# Tuning a minibinder against a DUF5615 domain-containing protein

Target, a DUF5615 domain-containing protein from Cyanophyceae: MRILLDECAPRPLKRELADYEIRTVTEMGWSGKKNGALLRLMNQEGFTVLLTTDQNLRYQQNLEQMDVAVIVLIAPSNRLADLVPLIPGVRDVLRTITSGQVVEVGAEQNVGEVER

Starting minibinder, 93 residues: NESARLVEETRDLLDDMVRRLISAAKRTGNEELIQAAYEIHYEAYRQYNYYKDLLYDPKYSPEQKAQFRKELREAVREIRRLYERAMRKVAAQ

This is the structural model for those sequences.
Amino acid sequence: MRILLDECAPRPLKRELADYEIRTVTEMGWSGKKNGALLRLMNQEGFTVLLTTDQNLRYQQNLEQMDVAVIVLIAPSNRLADLVPLIPGVRDVLRTITSGQVVEVGAEQNVGEVER
Amino acid sequence: NESARLVEETRDLLDDMVRRLISAAKRTGNEELIQAAYEIHYEAYRQYNYYKDLLYDPKYSPEQKAQFRKELREAVREIRRLYERAMRKVAAQ
């Protein structure tokens, strides 16, 4: 399982998942790539999970064909201090997440599946 | 230092603008305005994170960091223009 951390999320968040193979969009040289282009690059390089704060992705419908799943972080801000508390929920989701799923992990403790 | 001050001020400004825009867009119930608000949210933090990482990287010279600060200020001005345009659309609802 290779996790990609989206550009909208702070890079230091990687440290909270250091036991996983996790890379940033910038580390891969993919800055500015979004949506379909990013998902195709993920598929090509064997990334199976996108970790993001982009709430528009919860409506994405073609992820299963791309072998990608998305975890959307729902927090009061994109500050590290507001995102780190969500990491236990992210870890719970990582145990069961499969391609084509979009799962929200929020400060209000809602771990939900949006689409299958 | 000057880089850290700019980074903290930018973060506070973007947090406030994005929160206000998303809250206002949600009150309209207009899905296009809500999605546009989240696009601005994404771009704001993409730019912020990019320049924050450059400004905190010790490999860059003071002259390079001065240029990155100029670029961050320009990016913030563009985000503010997008925010103001989006808020006008929200107000027209």

The site combined loops and helices of the target, chiefly D6 to R11, T53 to Y59 and S77 to R79. It offered acidic side chains (D6, E7, D54), basic ones (R11, R79) and several polar groups. The binder met it mainly with helix 2, while helix 1 lay against target R79.

All structures and binding effects here were computed, not measured, and may be mistaken. Each candidate was built on and compared with the current lead, initially the starting design.

## 1. A36E

Binder A36, on helix 2, had no steady contact with the target. In the A36E variant, predicted recognition of the target was poorer than in the starting design. The glutamate found no partner either, and neighbouring binder Q35 stopped packing against target N56. Any harm was presumably indirect, and alanine stayed.

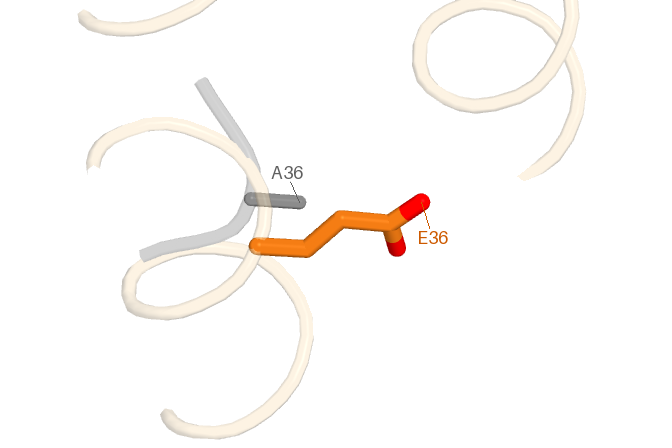
Close-up of A36E, with the old side chain gray and the new one orange; target residues, blue in close-ups, are too distant to appear here. Dashes in these pictures mark polar contacts in a single prediction; the discussion ignores those that don't recur across predictions.

## 2. Q35E

Binder Q35, on helix 2, rested against target N56 and shared a backbone hydrogen bond with it. In the presence of Q35E, modelled binding appeared greatly diminished. No reliable bound arrangement emerged, and the mutation was dropped. Glutamate has nearly the shape of glutamine, so the likely problem was its charge, perhaps unwelcome near the target segment carrying D54.

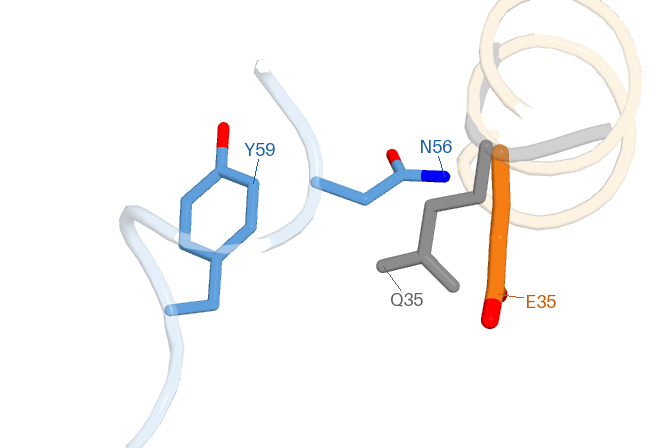
Q35E laid onto the earlier pose, beside target N56 and Y59.

## 3. N49H

Binder N49, further along helix 2, hydrogen-bonded to the backbone of target E7, C8 and A9. Carrying N49H, the binder was predicted to bind far worse than the current lead. Histidine lay against target A9 and P10 and hydrogen-bonded to N78, but the backbone bonds were gone. A ring probably could not reproduce the small amide's fit to that loop.

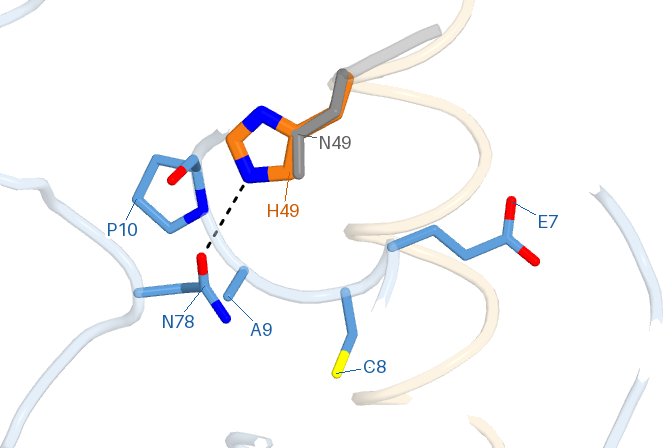
N49H with target E7, C8, A9, P10 and N78.

## 4. D15Y

On helix 1, binder D15 formed a salt bridge with target R79. The D15Y mutant looked like a large step backward in the prediction. It could not be placed on the target with confidence, possibly because tyrosine both removed a favourable charge and added a bulky ring.

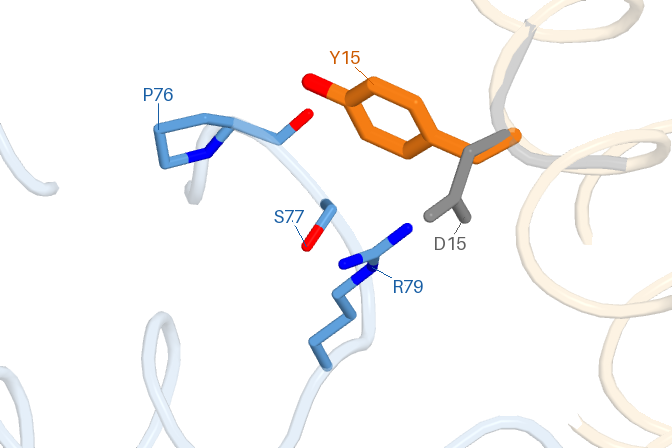
D15Y superimposed on the earlier pose, near target P76, S77 and R79.

## 5. R46Y

Binder R46, on helix 2, packed against target E7. Following R46Y, computed binding was sharply reduced, and no convincing complex formed. A flexible, positive side chain plausibly suited this acidic loop better than a rigid, neutral ring, so arginine was kept.

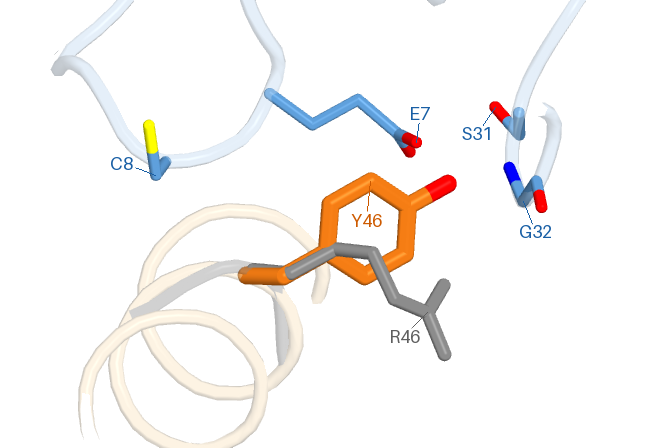
R46Y laid onto the earlier pose, with target E7, C8, S31 and G32.

## 6. R11F, Y42F and D53S

Binder R11 lay against target R79, and binder D53 formed a salt bridge with the target's own R11. Binder Y42 hydrogen-bonded to target D6 and packed against D6, C8, K34 and D54. With R11F, Y42F and D53S together, predicted binding deteriorated severely versus the current lead. The binder's placement became uncertain. Removing both a hydrogen-bonding hydroxyl and a paired charge may have been costly, but no single mutation could be blamed.

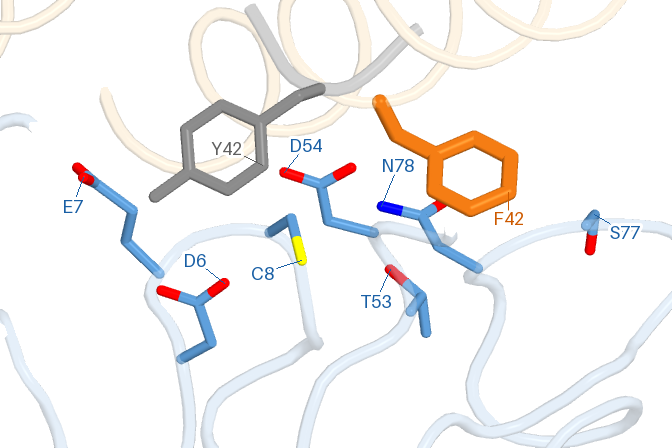
Y42F among target D6, E7, C8, T53, D54, S77 and N78.

## 7. R11Q

On helix 1, binder R11 pressed against target R79, bringing two positive charges together. In the R11Q variant, predicted recognition was improved over the current lead. Glutamine kept the packing without the charge, which probably relieved repulsion. Binder Q35 lost its contacts with target N56, suggesting that these were dispensable. This candidate became the current lead.

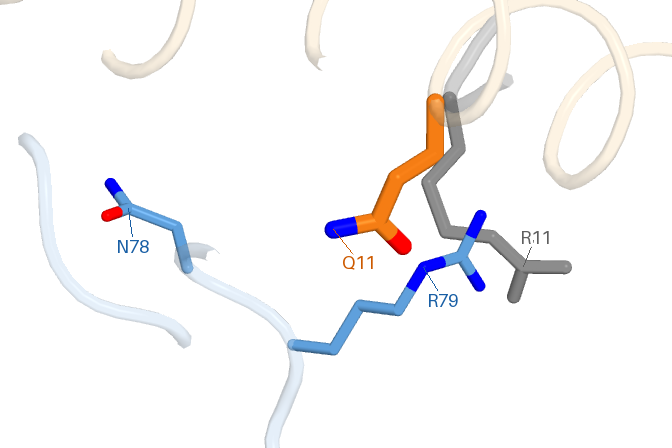
R11Q beside target N78 and R79.

## 8. Y42L

In the new lead, binder Y42 on helix 2 hydrogen-bonded to target D6 and packed against D6, C8 and D54. With Y42L present, modelled binding appeared much diminished. Leucine touched only target C8, and regained contacts from binder Q35 to target N56 and binder H41 to target N78 did not compensate. A purely hydrophobic side chain had little to offer the two aspartates, which likely explained the loss.

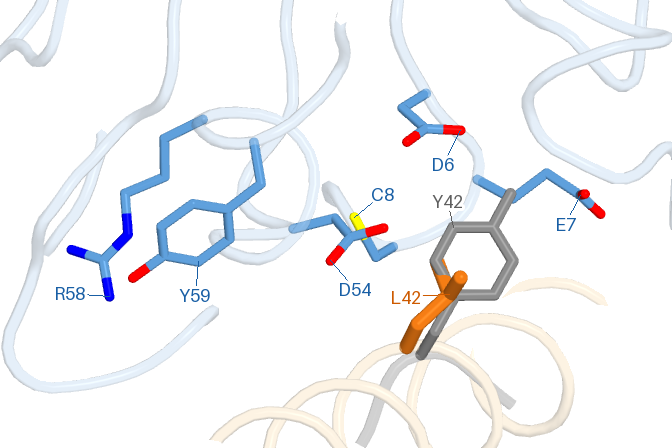
Y42L with target D6, E7, C8, D54, R58 and Y59.

## 9. R19K

Binder R19, on helix 1, made no lasting target contact. Carrying R19K, the binder was expected to bind much like the current lead. Lysine only grazed target P76, and exchanging one positive residue for another at the rim apparently mattered little. The mutation was not carried forward.

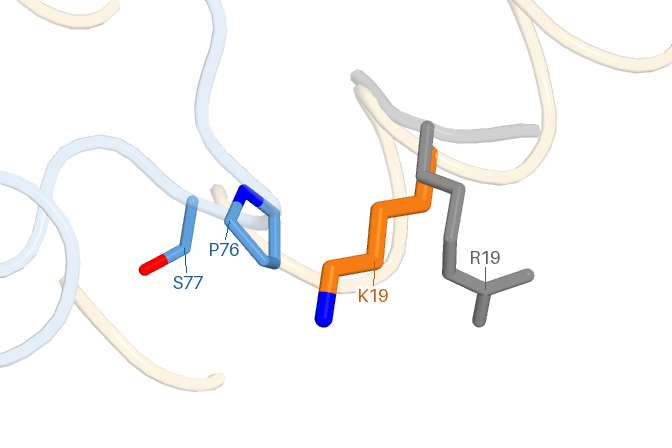
R19K near target P76 and S77.

## 10. D15E, H41R and R46A

Binder D15 paired with target R79, while on helix 2, H41 brushed target T53 and N78 and R46 leaned on target E7. The mutant combining D15E, H41R and R46A looked like a major setback in the model. The binder shifted, with E15 against target S77, R41 hydrogen-bonded to the backbone of target T53, and A46 still touching target E7. Binder D53 lost its salt bridge to target R11. That loss may have contributed, though the mutations' roles could not be separated.

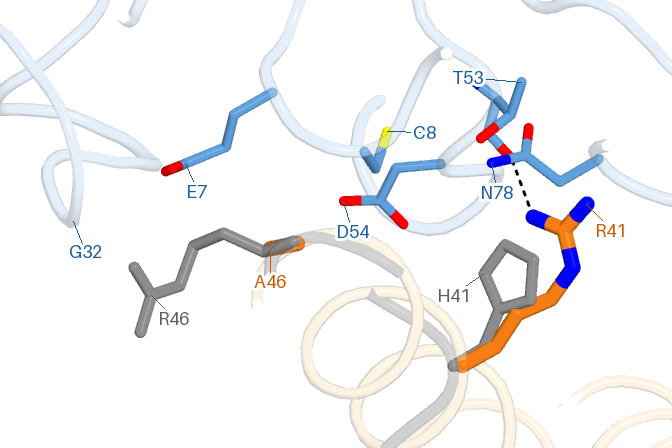
R46A and H41R with target E7, C8, G32, T53, D54 and N78.

## 11. E8D, D12Q and Y45F

Binder E8 only just reached target R79, binder D12 formed a salt bridge with it, and binder Y45 packed against target C8 and N78. Following E8D, D12Q and Y45F, predicted binding was essentially unaltered. Binder D8 now paired with target R79, Q12 hardly touched it, and F45 preserved the packing. Binder D15 traded its salt bridge for contacts with target S77 and the N78 backbone. Gains and losses seemed to cancel, and the lead stood.

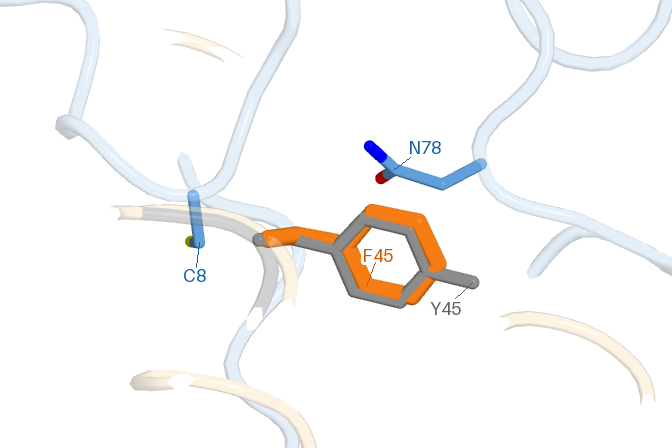
Y45F against target C8 and N78.

## 12. Q11Y, Y38D and Y42V

Binder Q11 touched target R79, while Y38 and Y42 on helix 2 hydrogen-bonded to target Q55 and D6, respectively, and packed around them. With Q11Y, Y38D and Y42V, computed binding fell far below that of the current lead. No dependable pose was found. Replacing two interface tyrosines with short side chains probably sacrificed too much contact, although Q11Y could also have contributed.

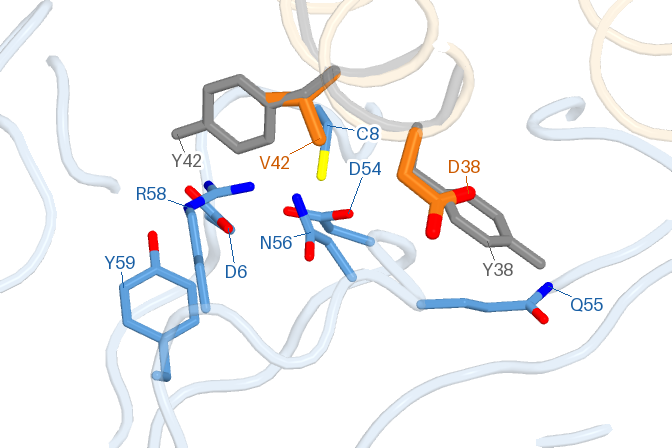
Y42V and Y38D laid onto the earlier pose, with target residues including D6, C8, D54, Q55 and N56.

## 13. Y38T

Besides hydrogen-bonding to target Q55, binder Y38 lay across both Q55 and N56. In the Y38T variant, predicted recognition was far poorer than in the current lead. Threonine retained only the contact with target N56. It also carries a hydroxyl, but apparently lacked the reach and broad surface needed to engage target Q55.

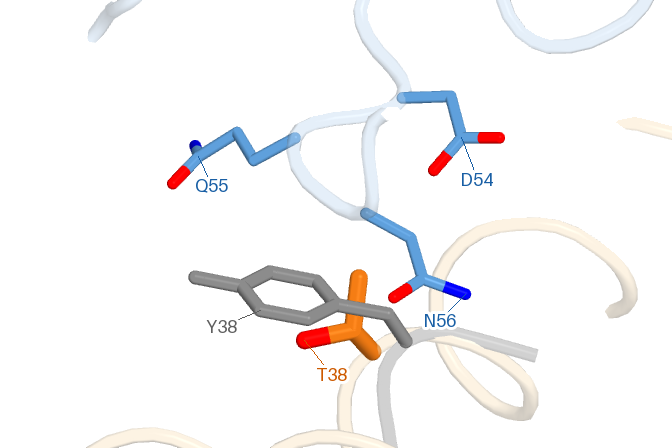
Y38T beside target D54, Q55 and N56.

## 14. N49S

Binder N49 still held the backbone of target E7, C8 and A9 through hydrogen bonds. In the presence of N49S, modelled binding appeared drastically weakened, with no well-defined complex. Serine is shorter and lacks the amide's separate donor and acceptor. Together with N49H, this suggested that the position depended on asparagine's geometry as well as its polarity.

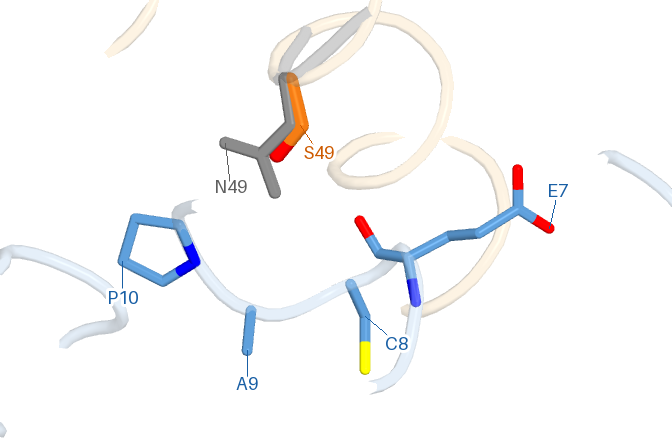
N49S superimposed on the earlier pose, with target E7, C8, A9 and P10.

## 15. Y45N

Binder Y45, on helix 2, sat against target C8 and N78. Carrying Y45N, the binder was predicted to bind about as well as the current lead. Asparagine touched the same residues. Elsewhere, binder Q11 gained a hydrogen bond to target R79 and binder R46 a salt bridge to target E7, while binder D53 lost its bridge to target R11. The aromatic ring therefore seemed optional, but the lead was retained.

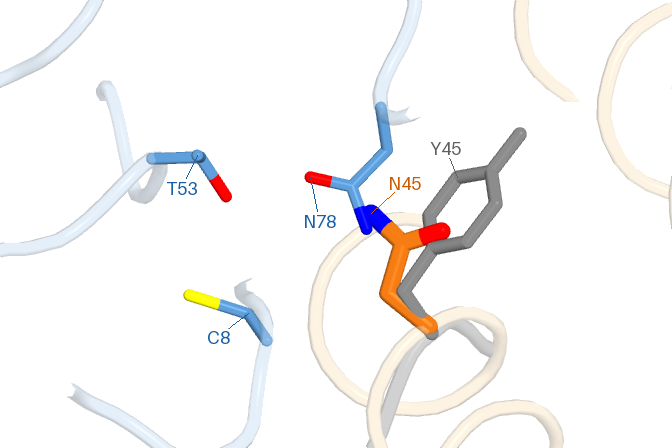
Y45N with target C8, T53 and N78.

## 16. E39D, R46V and D53H

Along binder helix 2, E39 skimmed target N56, R46 rested on target E7, and D53 packed and paired with target R11. The mutant bearing E39D, R46V and D53H looked like a long step backward in the prediction. Its position on the target was unresolved. Losing the complementary charges at binder positions 46 and 53 was one plausible cause.

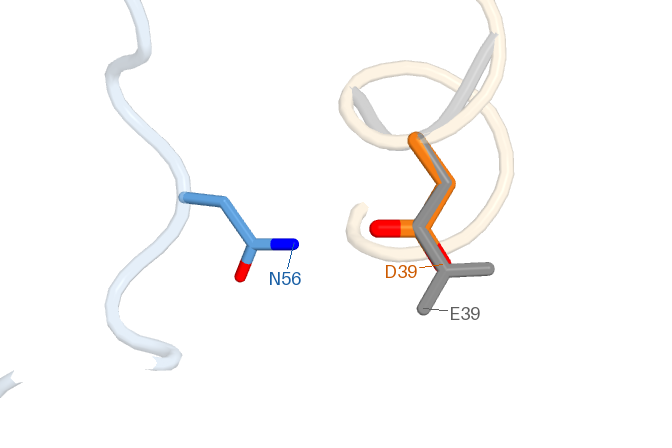
E39D laid onto the earlier pose, beside target N56.

## 17. D15E, H41R and Y42K

Binder D15 paired with target R79, binder H41 lightly touched target T53 and N78, and binder Y42 hydrogen-bonded to target D6 while contacting C8 and D54. Following D15E, H41R and Y42K, predicted binding was enhanced, and all three joined R11Q in the current lead.

Binder E15 packed against target S77 and N78 and hydrogen-bonded to the N78 backbone, while binder R41 bonded to the backbone of target T53. Binder K42 formed salt bridges with target D6 and D54 and kept the packing against C8 and D54. Unlike leucine, lysine could answer those acids with a positive charge. Candidate 10 had shared D15E and H41R, so the difference presumably lay in adding K42, keeping R46, or both.

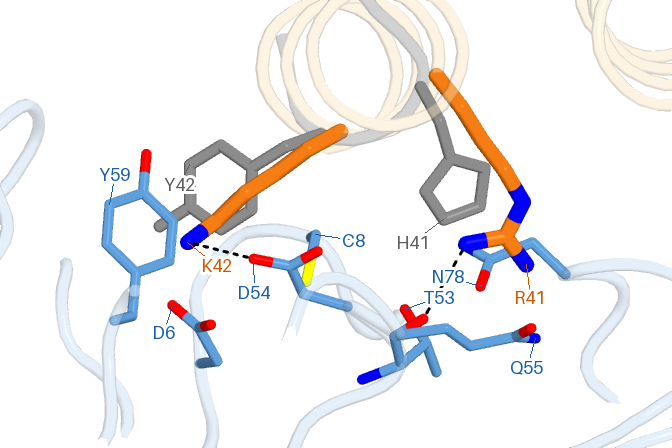
Y42K and H41R among target D6, C8, T53, D54, Q55, Y59 and N78.

## 18. Q11L, D12F and R46Q

Binder Q11 lay against target R79, binder D12 formed a salt bridge with it, and binder R46 contacted target E7. With Q11L, D12F and R46Q, expected binding deteriorated steeply versus the current lead. No trustworthy complex emerged. Hydrophobic residues likely made poor partners for the charge of target R79, and a positive charge near target E7 disappeared at the same time.

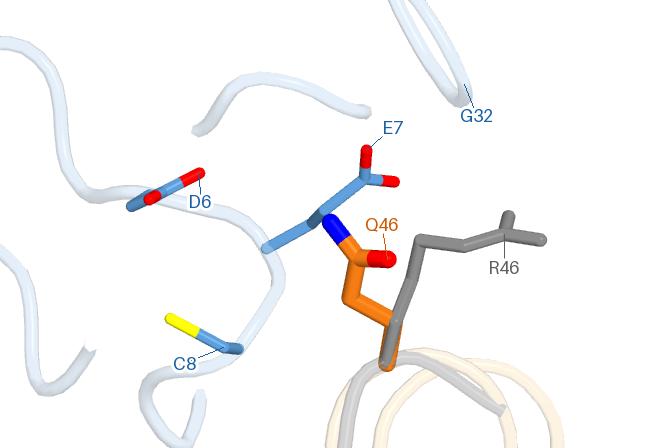
R46Q laid onto the earlier pose, with target D6, E7, C8 and G32.

## 19. E78K

Binder E78, on helix 3, had no persistent contact with the target. In the E78K variant, predicted recognition was improved over the current lead, and the mutation was kept. Lysine made no steady contact either, but binder E31 gained a hydrogen bond to target Y59, and binder Q35 packed against target N56 and Y59. The contacts did not explain how a change on helix 3 brought this about.

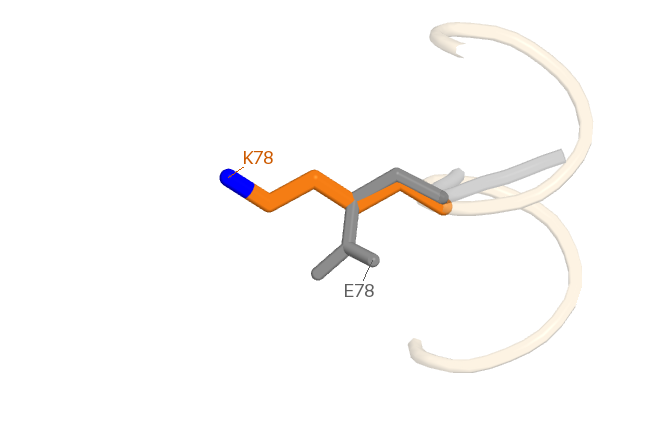
E78K, with no target residue close enough to be drawn.

## The resulting design and what the target favored

The best design carried R11Q, D15E, H41R, Y42K and E78K. It was predicted to bind far better than the starting design, with a confidently modelled interface.

Final sequence: NESARLVEETQDLLEDMVRRLISAAKRTGNEELIQAAYEIRKEAYRQYNYYKDLLYDPKYSPEQKAQFRKELREAVRKIRRLYERAMRKVAAQ

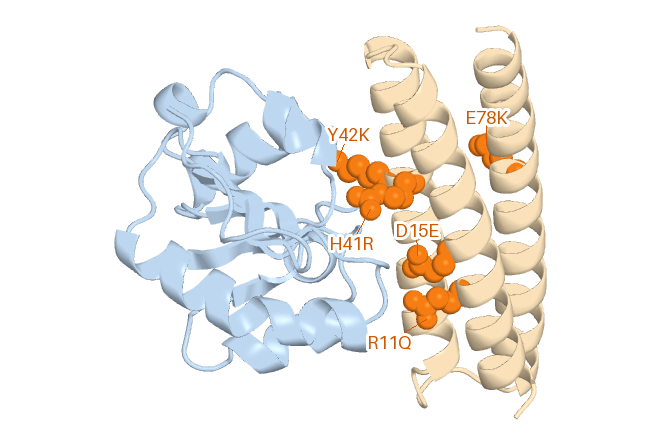
The final complex, with the target pale blue, the binder pale orange and the side chains that differ from the start as orange spheres.

The predictions favored a polar, charge-matched face on binder helix 2. Single mutations pointed most clearly to asparagine at 49 for the target's E7 to A9 backbone, tyrosine at 38 for target Q55, and a long side chain with a polar or positive tip at 42. Tyrosine served there, as did lysine, which in the final model paired with target D54 and hydrogen-bonded to target N35. Binder R41 reached the backbone of target T53, binder R46 lay against target E7, and binder D53 paired with target R11.

On helix 1, the predictions favored neutral glutamine over arginine at 11, with an acid nearby to pair with target R79. They also preferred lysine at binder position 78, away from the interface, and tolerated the changes tried at 19 and 45. They argued against replacing binder N49 or R46, shortening Y38, or introducing an aliphatic residue at 42, tyrosine at 15, or glutamate at 35 or 36.